The target is a ubiquitin-like domain-containing protein from Endopterygota.

Target sequence: MIITLKNLQQQTFTIEIDPSKTVKDLKDKIEAQEKYPALHQKLIYAGKILVDDDPLTQYNIDEKKFIVVMVSKPKVAETSTSNTDDAAKERTRYF

Starting nanobody, numbered sequentially along the chain: QVQLQESGGGLVQAGGSLRLSCAASGSTFSINYYGWYRQAPGKEREQVAGIFSDGDTDYADSVKGRFTISRDNDTVYLQMNSLKPEDTAVYYCAAVEVESDYSDGPKKYWGQGTQVTVSS

In silico complex, binder last:
Amino acid sequence: MIITLKNLQQQTFTIEIDPSKTVKDLKDKIEAQEKYPALHQKLIYAGKILVDDDPLTQYNIDEKKFIVVMVSKPKVAETSTSNTDDAAKERTRYF
Amino acid sequence: QVQLQESGGGLVQAGGSLRLSCAASGSTFSINYYGWYRQAPGKEREQVAGIFSDGDTDYADSVKGRFTISRDNDTVYLQMNSLKPEDTAVYYCAAVEVESDYSDGPKKYWGQGTQVTVSS
């Protein structure tokens, strides 16, 4: 299935994942693609915070909707690989 | 619609303590996160502490071990201990709402702020 995610800056991205996988597996894919540390991700769907050990099928995710991703700690201080140069705005916010 | 009102700011000597309160009113059942932010003159607003609806918390490194966020229903607190002059700022409460009925995305709400001044 293709999951659409949205952050607090209204930016979107997609993750392709087998719906039999867990929320933790989704967080790991998000980390690989977007560099958000999985341990610091909060995923929210339909007013619920998604729990790591739950299968994605438990949440009845509609591919026409999105999951909100919040990252509680900045990734920038922990990575020496700088830049996302695509920020038209002056800086990146996690909240 | 959510409204946030901060209170508890003031003048305190370095090493002192303050407790900030944030009262949320309106349709608060869809709020998944409350946060405290601060802004000093000429600086950008920065996250200080946050609490999620599952009880998980996070803190900026500069305040970790000195500040404690807590929540009681629709009131959020920030206990600030061992205050330093560099903690001087306007402190803002924020809330993030993710509605159960799909909408245009997450909504952020802000309070008007409360001044905290730490004298040396």

All structures and binding outcomes here are predictions from modelling, and none has been measured.

Introduced together in the first trial, p.Ser30His and p.Ser100Pro are predicted to tighten binding. Binder position 30, in CDR1, makes no stable contact as either residue, while Pro100 in CDR3 rests against target Ala46 as the serine did. Elsewhere, binder Phe52 gains contact with target Ile49, Asn32 loses its hydrogen bond to the target Gly47 backbone, and Asp58 leaves target Ser72. Proline may stiffen the loop, but neither replacement can be credited separately. Both enter the baseline.

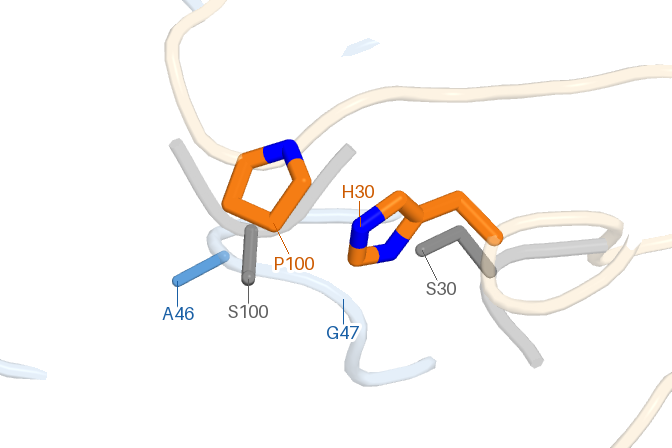
The p.Ser100Pro and p.Ser30His replacements with target Ala46 and Gly47, with old side chains in gray, new ones in orange and target residues in blue. Each close-up shows one of several predicted models, with close polar atoms joined by dashes; the text counts only contacts that most of the models share.

In the p.Ser103Pro variant, the predicted interaction with the target is weakened. This CDR3 serine has no persistent contact, and the proline only grazes target Lys6 and Phe66. These contacts do not explain the decline, and the baseline is unchanged.

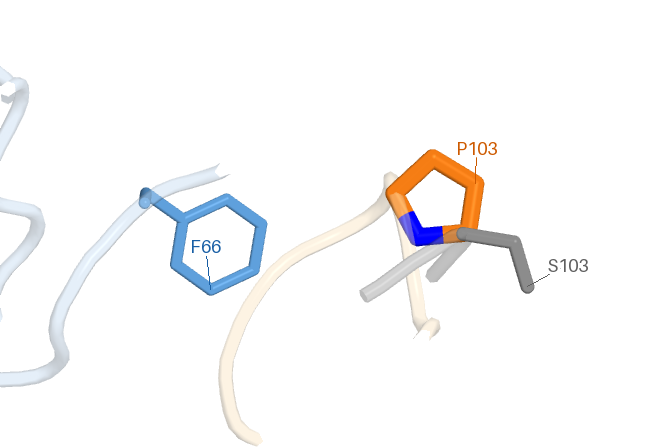
The p.Ser103Pro replacement with target Phe66.

Predicted binding after p.Asp54Ala and p.Tyr102Asp deteriorates sharply. In the baseline, Asp54 of CDR2 forms a salt bridge with target Lys42 and lies against Ile49. Tyr102 of CDR3 packs against target Tyr45, Lys65 and Phe66 and hydrogen-bonds to the Ala46 backbone. The variant cannot be placed reliably on the target, so its contacts are unknown. Removing the charge, the ring or both could be responsible, and the pair is discarded.

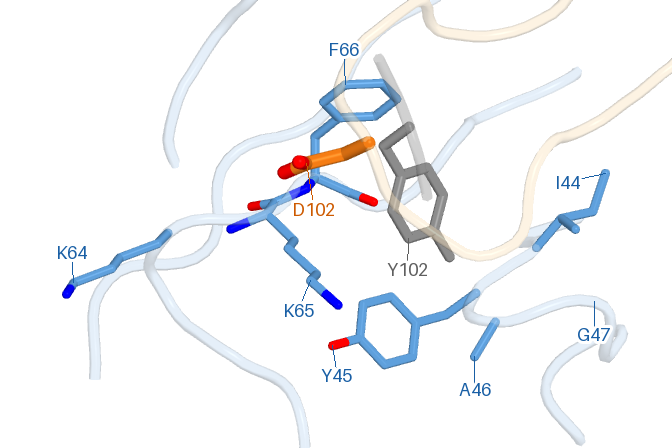
The p.Tyr102Asp replacement, superposed on the earlier design's pose, with target Tyr45, Ala46, Lys65 and Phe66.

For p.Phe52Leu, the likely result is much worse binding. The CDR2 phenylalanine spans target Lys42, Ile49, Met70 and Phe95, whereas leucine reaches only Lys42 and Ile49. Binder Asp54 also loses its salt bridge to target Lys42, although Tyr102 gains a hydrogen bond to the target Tyr45 backbone. A smaller, branched side chain appears unable to cover this surface. Phe52 is retained.

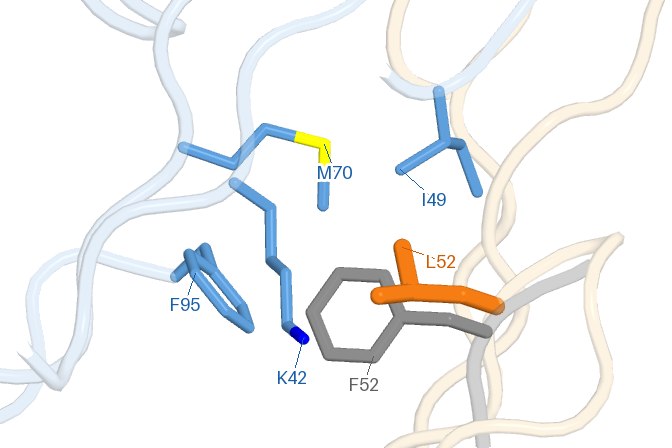
The p.Phe52Leu replacement with target Lys42, Ile49, Met70 and Phe95.

The p.Phe52Met trial is a predicted regression from the baseline. Methionine keeps the contacts with target Lys42, Ile49 and Met70 but, like leucine, misses Phe95. Its length may account for the milder penalty, while both results suggest that the site prefers a broad aromatic ring. The baseline stands.

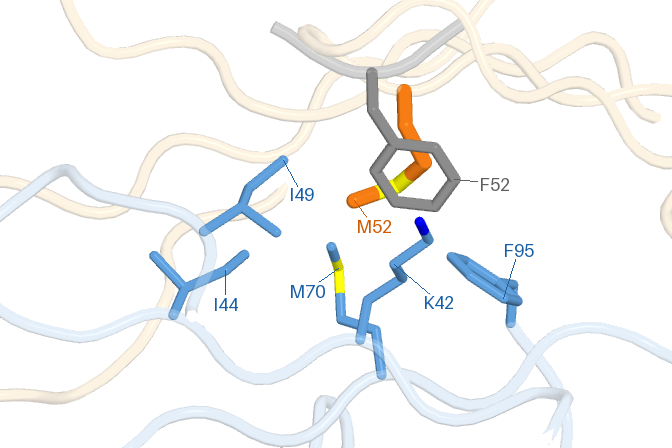
The p.Phe52Met replacement with target Lys42, Ile49, Met70 and Phe95.

Placed in the baseline, p.Asn32Val is expected to preserve binding at about the same level. Both side chains at this CDR1 position touch target Ile44, and binder Phe52 loses contact with target Ile49. A nonpolar residue thus seems tolerated beside the isoleucine but offers no clear advantage, and Asn32 stays.

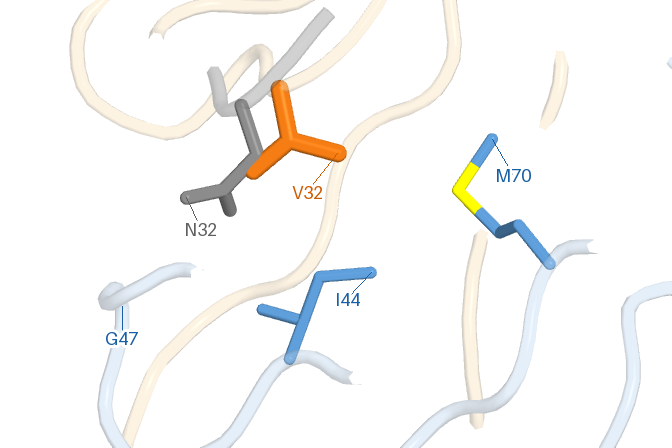
The p.Asn32Val replacement with target Ile44, Gly47 and Met70.

In the p.Pro100Met variant, the modelled interaction is weakened. Methionine meets target Ala46 just as proline does, and binder Phe52 again separates from target Ile49. Since that separation carried no evident cost in the preceding trial, a more plausible cause is the loss of proline's constraint on the CDR3 backbone. Pro100 is kept.

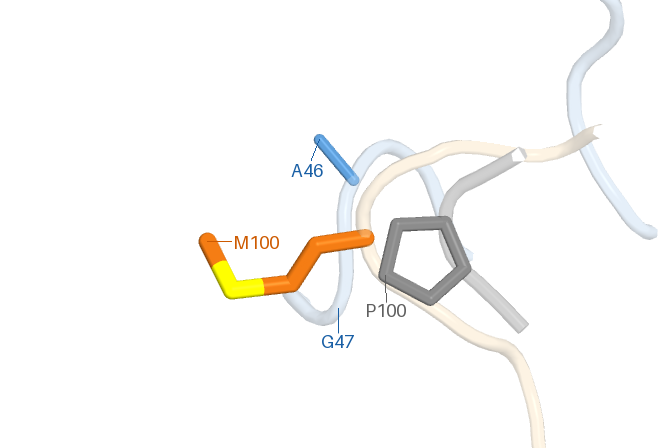
The p.Pro100Met replacement with target Ala46 and Gly47.

After p.Asp104Ile and p.Gly105Tyr, computed binding deteriorates. Both original CDR3 residues lie at the fringe of the interface, and Ile104 only brushes target Phe66. Tyr105 engages more fully, packing against target Lys6 and Gln10 and hydrogen-bonding to Thr12 and the Gln10 backbone. However, binder Pro106 loses its own contact with Lys6 and its backbone hydrogen bond to Gln10. The tyrosine may largely be displacing its neighbor, though its effect is not isolated. Neither replacement is adopted.

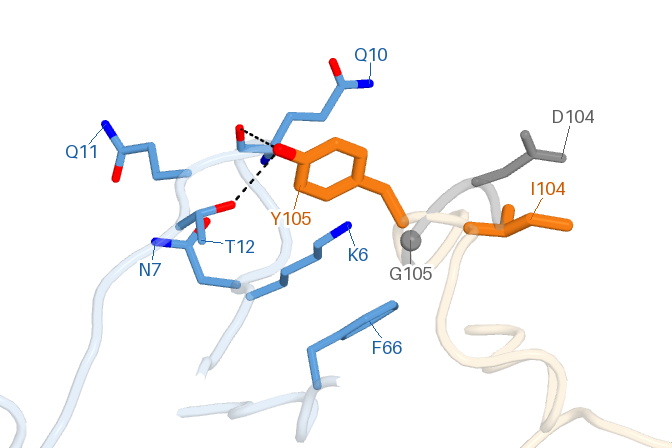
The p.Gly105Tyr and p.Asp104Ile replacements with target Lys6, Gln10, Thr12 and Phe66.

For p.Pro106Trp, better binding is likely. The CDR3 proline contacts target Lys6, Leu8 and Val68, and its backbone hydrogen-bonds to Gln10. Tryptophan retains Leu8 and Val68 and bonds instead to the Asn7 backbone. A large ring with a hydrogen-bond donor plausibly suits this nonpolar patch and its polar edge. Binder Asn32 also regains its bond to target Gly47 and packs against it. In the framework, Gln47 bonds to target Arg93, while Tyr37 stops packing against target Phe95. Trp106 joins the baseline.

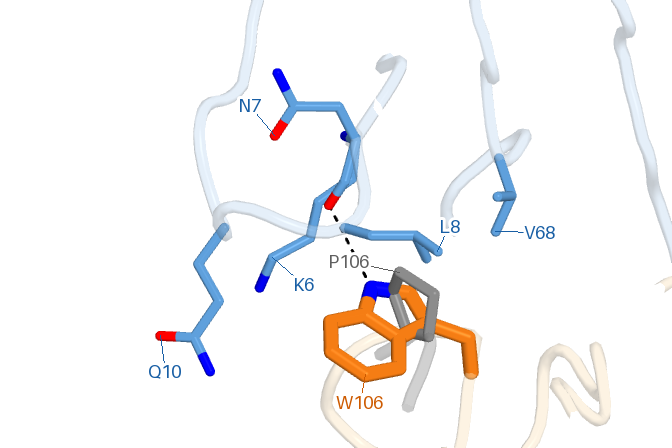
The p.Pro106Trp replacement with target Asn7, Leu8, Gln10 and Val68.

The trial of p.Ser103Pro with p.Lys108Arg is a predicted improvement on the baseline. Binder position 103 skims target Phe66 as either residue. Arg108, also in CDR3, keeps the lysine's hydrogen bond to the target Phe95 backbone and adds packing against Leu8. That contact could explain the gain, particularly as Pro103 alone was unfavorable earlier. The baseline has since changed, however, and Arg108 is not tested alone. Both are carried forward.

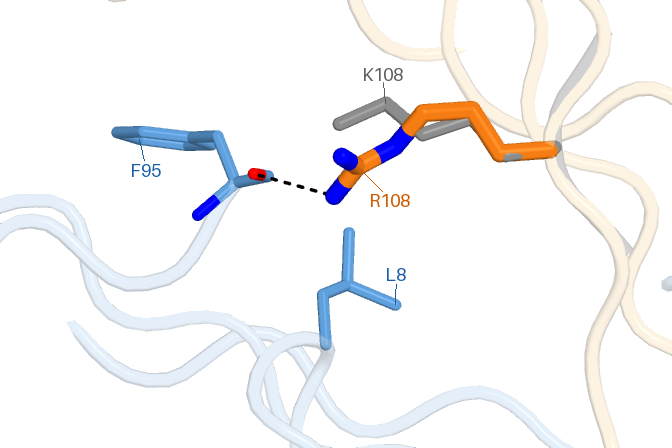
The p.Lys108Arg replacement with target Leu8 and Phe95.

Built into this baseline, p.Asp54Leu and p.Pro103Ala are predicted to loosen binding greatly. Leu54 still lies against target Ile49 but cannot form the salt bridge with Lys42. Ala103 makes the same marginal contact with target Phe66 as proline, and binder Phe52 regains target Ile49. The lost charge pair is the most visible explanation, although a more flexible CDR3 may contribute. The baseline is retained.

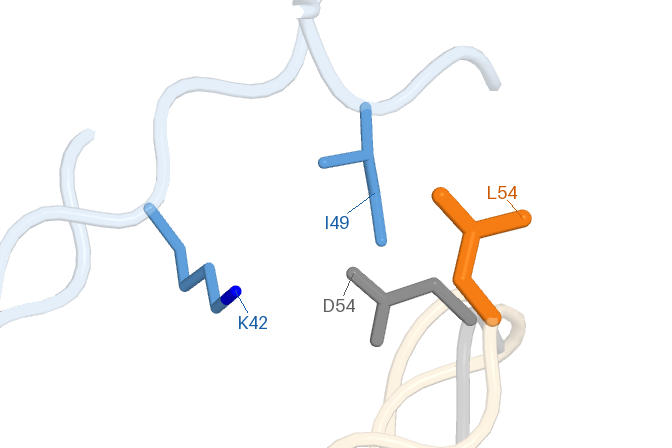
The p.Asp54Leu replacement with target Lys42 and Ile49.

In the variant with p.Tyr33Phe and p.Asp54Gln, the predicted interaction is greatly weakened. Phe33 in CDR1 preserves the tyrosine's packing against target Met70 and Phe95. Gln54 keeps target Ile49 but loses the Lys42 salt bridge, and added contacts from binder Gln47 to target Arg93 and from Phe52 to target Ile49 do not compensate. A neutral polar group seems a poor substitute for the acid, though a role for the missing tyrosine hydroxyl cannot be excluded. Neither replacement is kept.

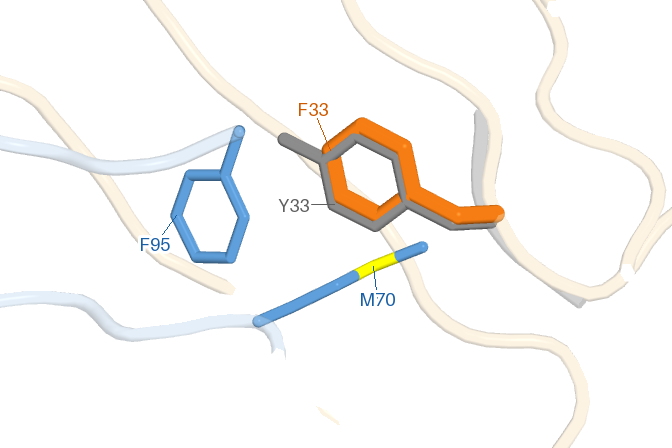
The p.Tyr33Phe replacement with target Met70 and Phe95.

Modelled binding after p.Tyr33Asp deteriorates markedly. The tyrosine covers target Met70 and Phe95, whereas aspartate scarcely reaches Met70. Binder Phe52 and Tyr37 also lose their contacts with target Phe95, and Gln47 loses its bond to target Arg93, although Asp104 and Trp106 gain packing against target Gln10. A short, charged side chain is poorly matched to this nonpolar site, and the ring probably helps hold Phe95 in place for its other partners. Tyr33 remains.

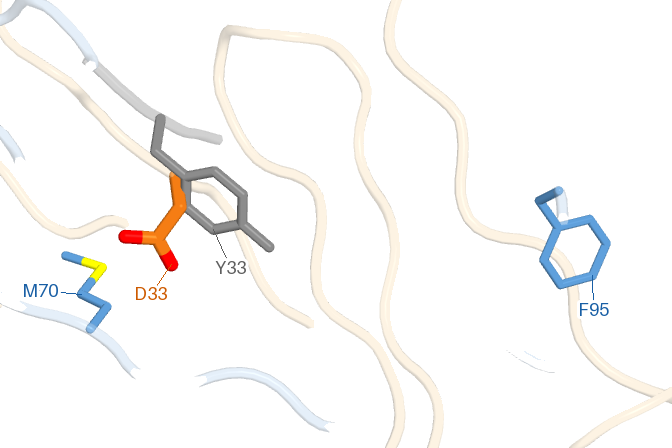
The p.Tyr33Asp replacement with target Met70 and Phe95.

For p.Tyr59Lys, little change in binding is likely. The backbone of Tyr59 in CDR2 hydrogen-bonds to target Arg93, which Lys59 approaches only marginally. Binder Tyr37 also loses its bond to the target Phe95 backbone. Neither bond appears essential here, and the baseline keeps its tyrosine.

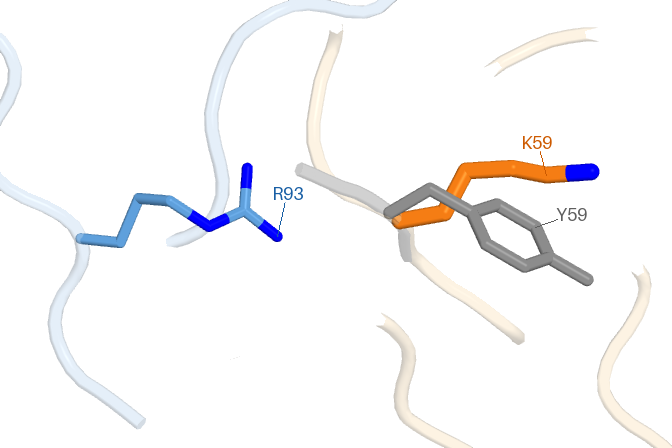
The p.Tyr59Lys replacement with target Arg93.

The trial of p.Tyr59Glu with p.Asp104Gln is a large predicted regression. Glu59 makes no lasting contact, and binder Gln47 and Asp58 lose their hydrogen bond and salt bridge to target Arg93. Asp104, which in this baseline packs against target Lys6 and forms a salt bridge with it, gives way to a glutamine that hydrogen-bonds to Gln10. Binder Tyr37 gains packing against target Phe95. Losing charge pairs at two sites could explain the decline, but the replacements cannot be separated, and both are dropped.

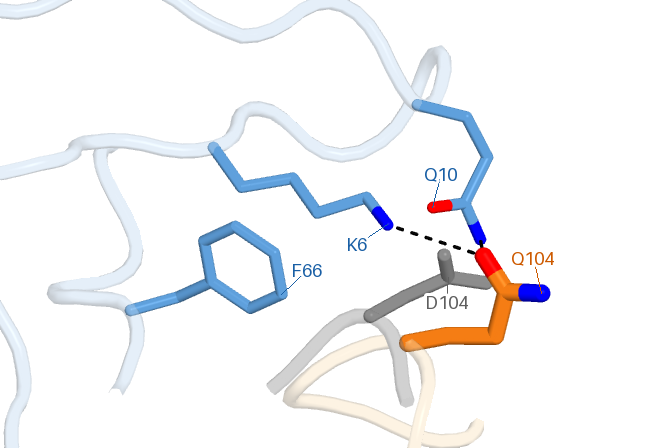
The p.Asp104Gln replacement with target Lys6, Gln10 and Phe66.

Combined in the baseline, p.Asp56Leu and p.Asp58Tyr are expected to loosen binding. In CDR2, Leu56 still packs against target Lys42 but forfeits the salt bridge. Tyr58 keeps target Phe95 while losing Ser72 and the salt bridge to Arg93, and binder Gln47 loses its bond to that arginine. Packing alone does not appear to replace charge pairing on this basic surface, so both aspartates stay.

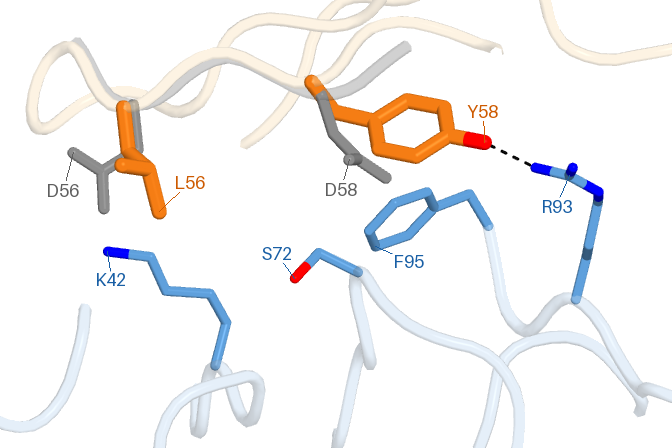
The p.Asp58Tyr and p.Asp56Leu replacements with target Lys42, Ser72, Arg93 and Phe95.

In the variant with p.Asn32Asp and p.Phe52Leu, the computed interaction is far weaker. Asp32 retains target Ile44 but loses both the packing and the hydrogen bond at Gly47, consistent with a carboxylate being unable to donate to a backbone carbonyl. Leu52 touches target Lys42 and Met70 but again misses Phe95, whose backbone also loses its bonds to binder Tyr37 and Arg108. Leu52 alone was strongly unfavorable earlier, so the cost of Asp32 is uncertain. The baseline is unchanged.

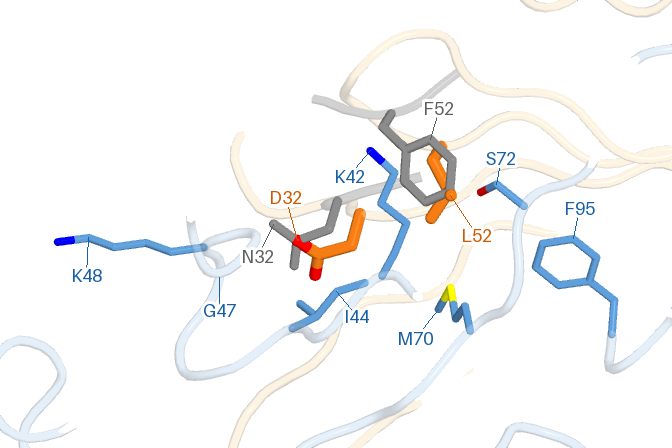
The p.Phe52Leu and p.Asn32Asp replacements with target Lys42, Ile44, Gly47, Met70 and Phe95.

Predicted binding after p.Asp54Glu and p.Trp106Leu deteriorates sharply. Glu54 keeps the salt bridge with target Lys42 and the contact with Ile49. Leu106 retains target Leu8 and meets Tyr94, but loses Val68 and the bond to the Asn7 backbone. The binder shifts on the target: Phe52 gains target Ile49, while Asn32, Gln47 and Asp58 lose interactions with target Gly47, Phe95 and Arg93, respectively. The tryptophan may anchor the pose, although the longer acid could also disturb it. The pair is not adopted.

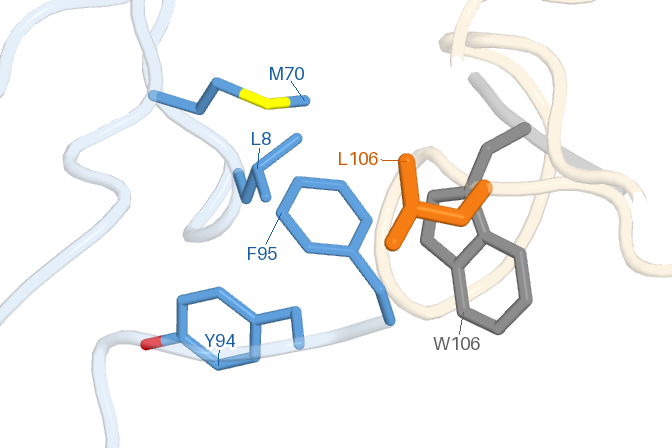
The p.Trp106Leu replacement, with the old binder superposed on the new pose, beside target Leu8, Met70, Tyr94 and Phe95.

The best design overall carries p.Ser30His, p.Ser100Pro, p.Ser103Pro, p.Pro106Trp and p.Lys108Arg. It is predicted to bind far better than the starting nanobody, and its interface is modelled with confidence.

Final sequence: QVQLQESGGGLVQAGGSLRLSCAASGSTFHINYYGWYRQAPGKEREQVAGIFSDGDTDYADSVKGRFTISRDNDTVYLQMNSLKPEDTAVYYCAAVEVEPDYPDGWKRYWGQGTQVTVSS

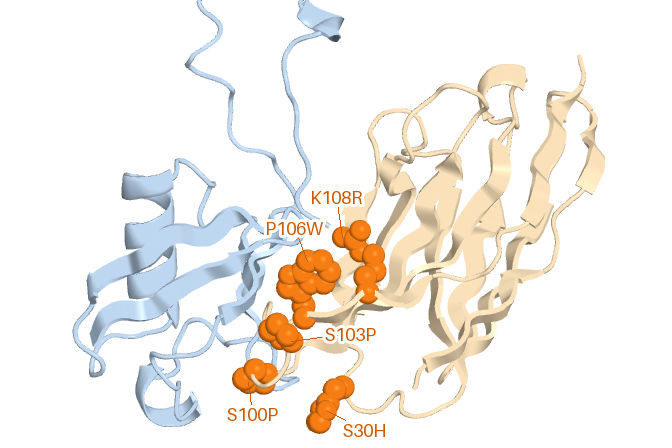
The complete final complex, with the target in pale blue, the binder in pale orange and side chains that differ from the start as orange spheres.

The predictions favor a binder that covers the target's nonpolar surface with large rings and meets the surrounding basic residues with acids. Single replacements give the firmest evidence, supporting binder Tyr33 and Phe52 against target Met70 and Phe95, Trp106 against target Leu8 and Val68, and a rigid Pro100 beside target Ala46. Binder Val96 and Val98 add compact nonpolar contacts with target Leu8, Ile44 and Val68, while Asn32 and Arg108 combine packing with hydrogen bonds to the target backbone.

Paired replacements suggest keeping binder Asp54 and Asp56 at target Lys42, Asp58 at target Arg93 and Asp104 at target Lys6. Binder Asp101 forms a further salt bridge with target Lys65 but is untested. Positions 32 and 59 of the binder allow some variation, tolerating valine and lysine. The predictions argue against aliphatic side chains at binder position 52, a short acid at 33, neutralizing the salt-bridging aspartates, and adding bulk that displaces a neighbor's contacts.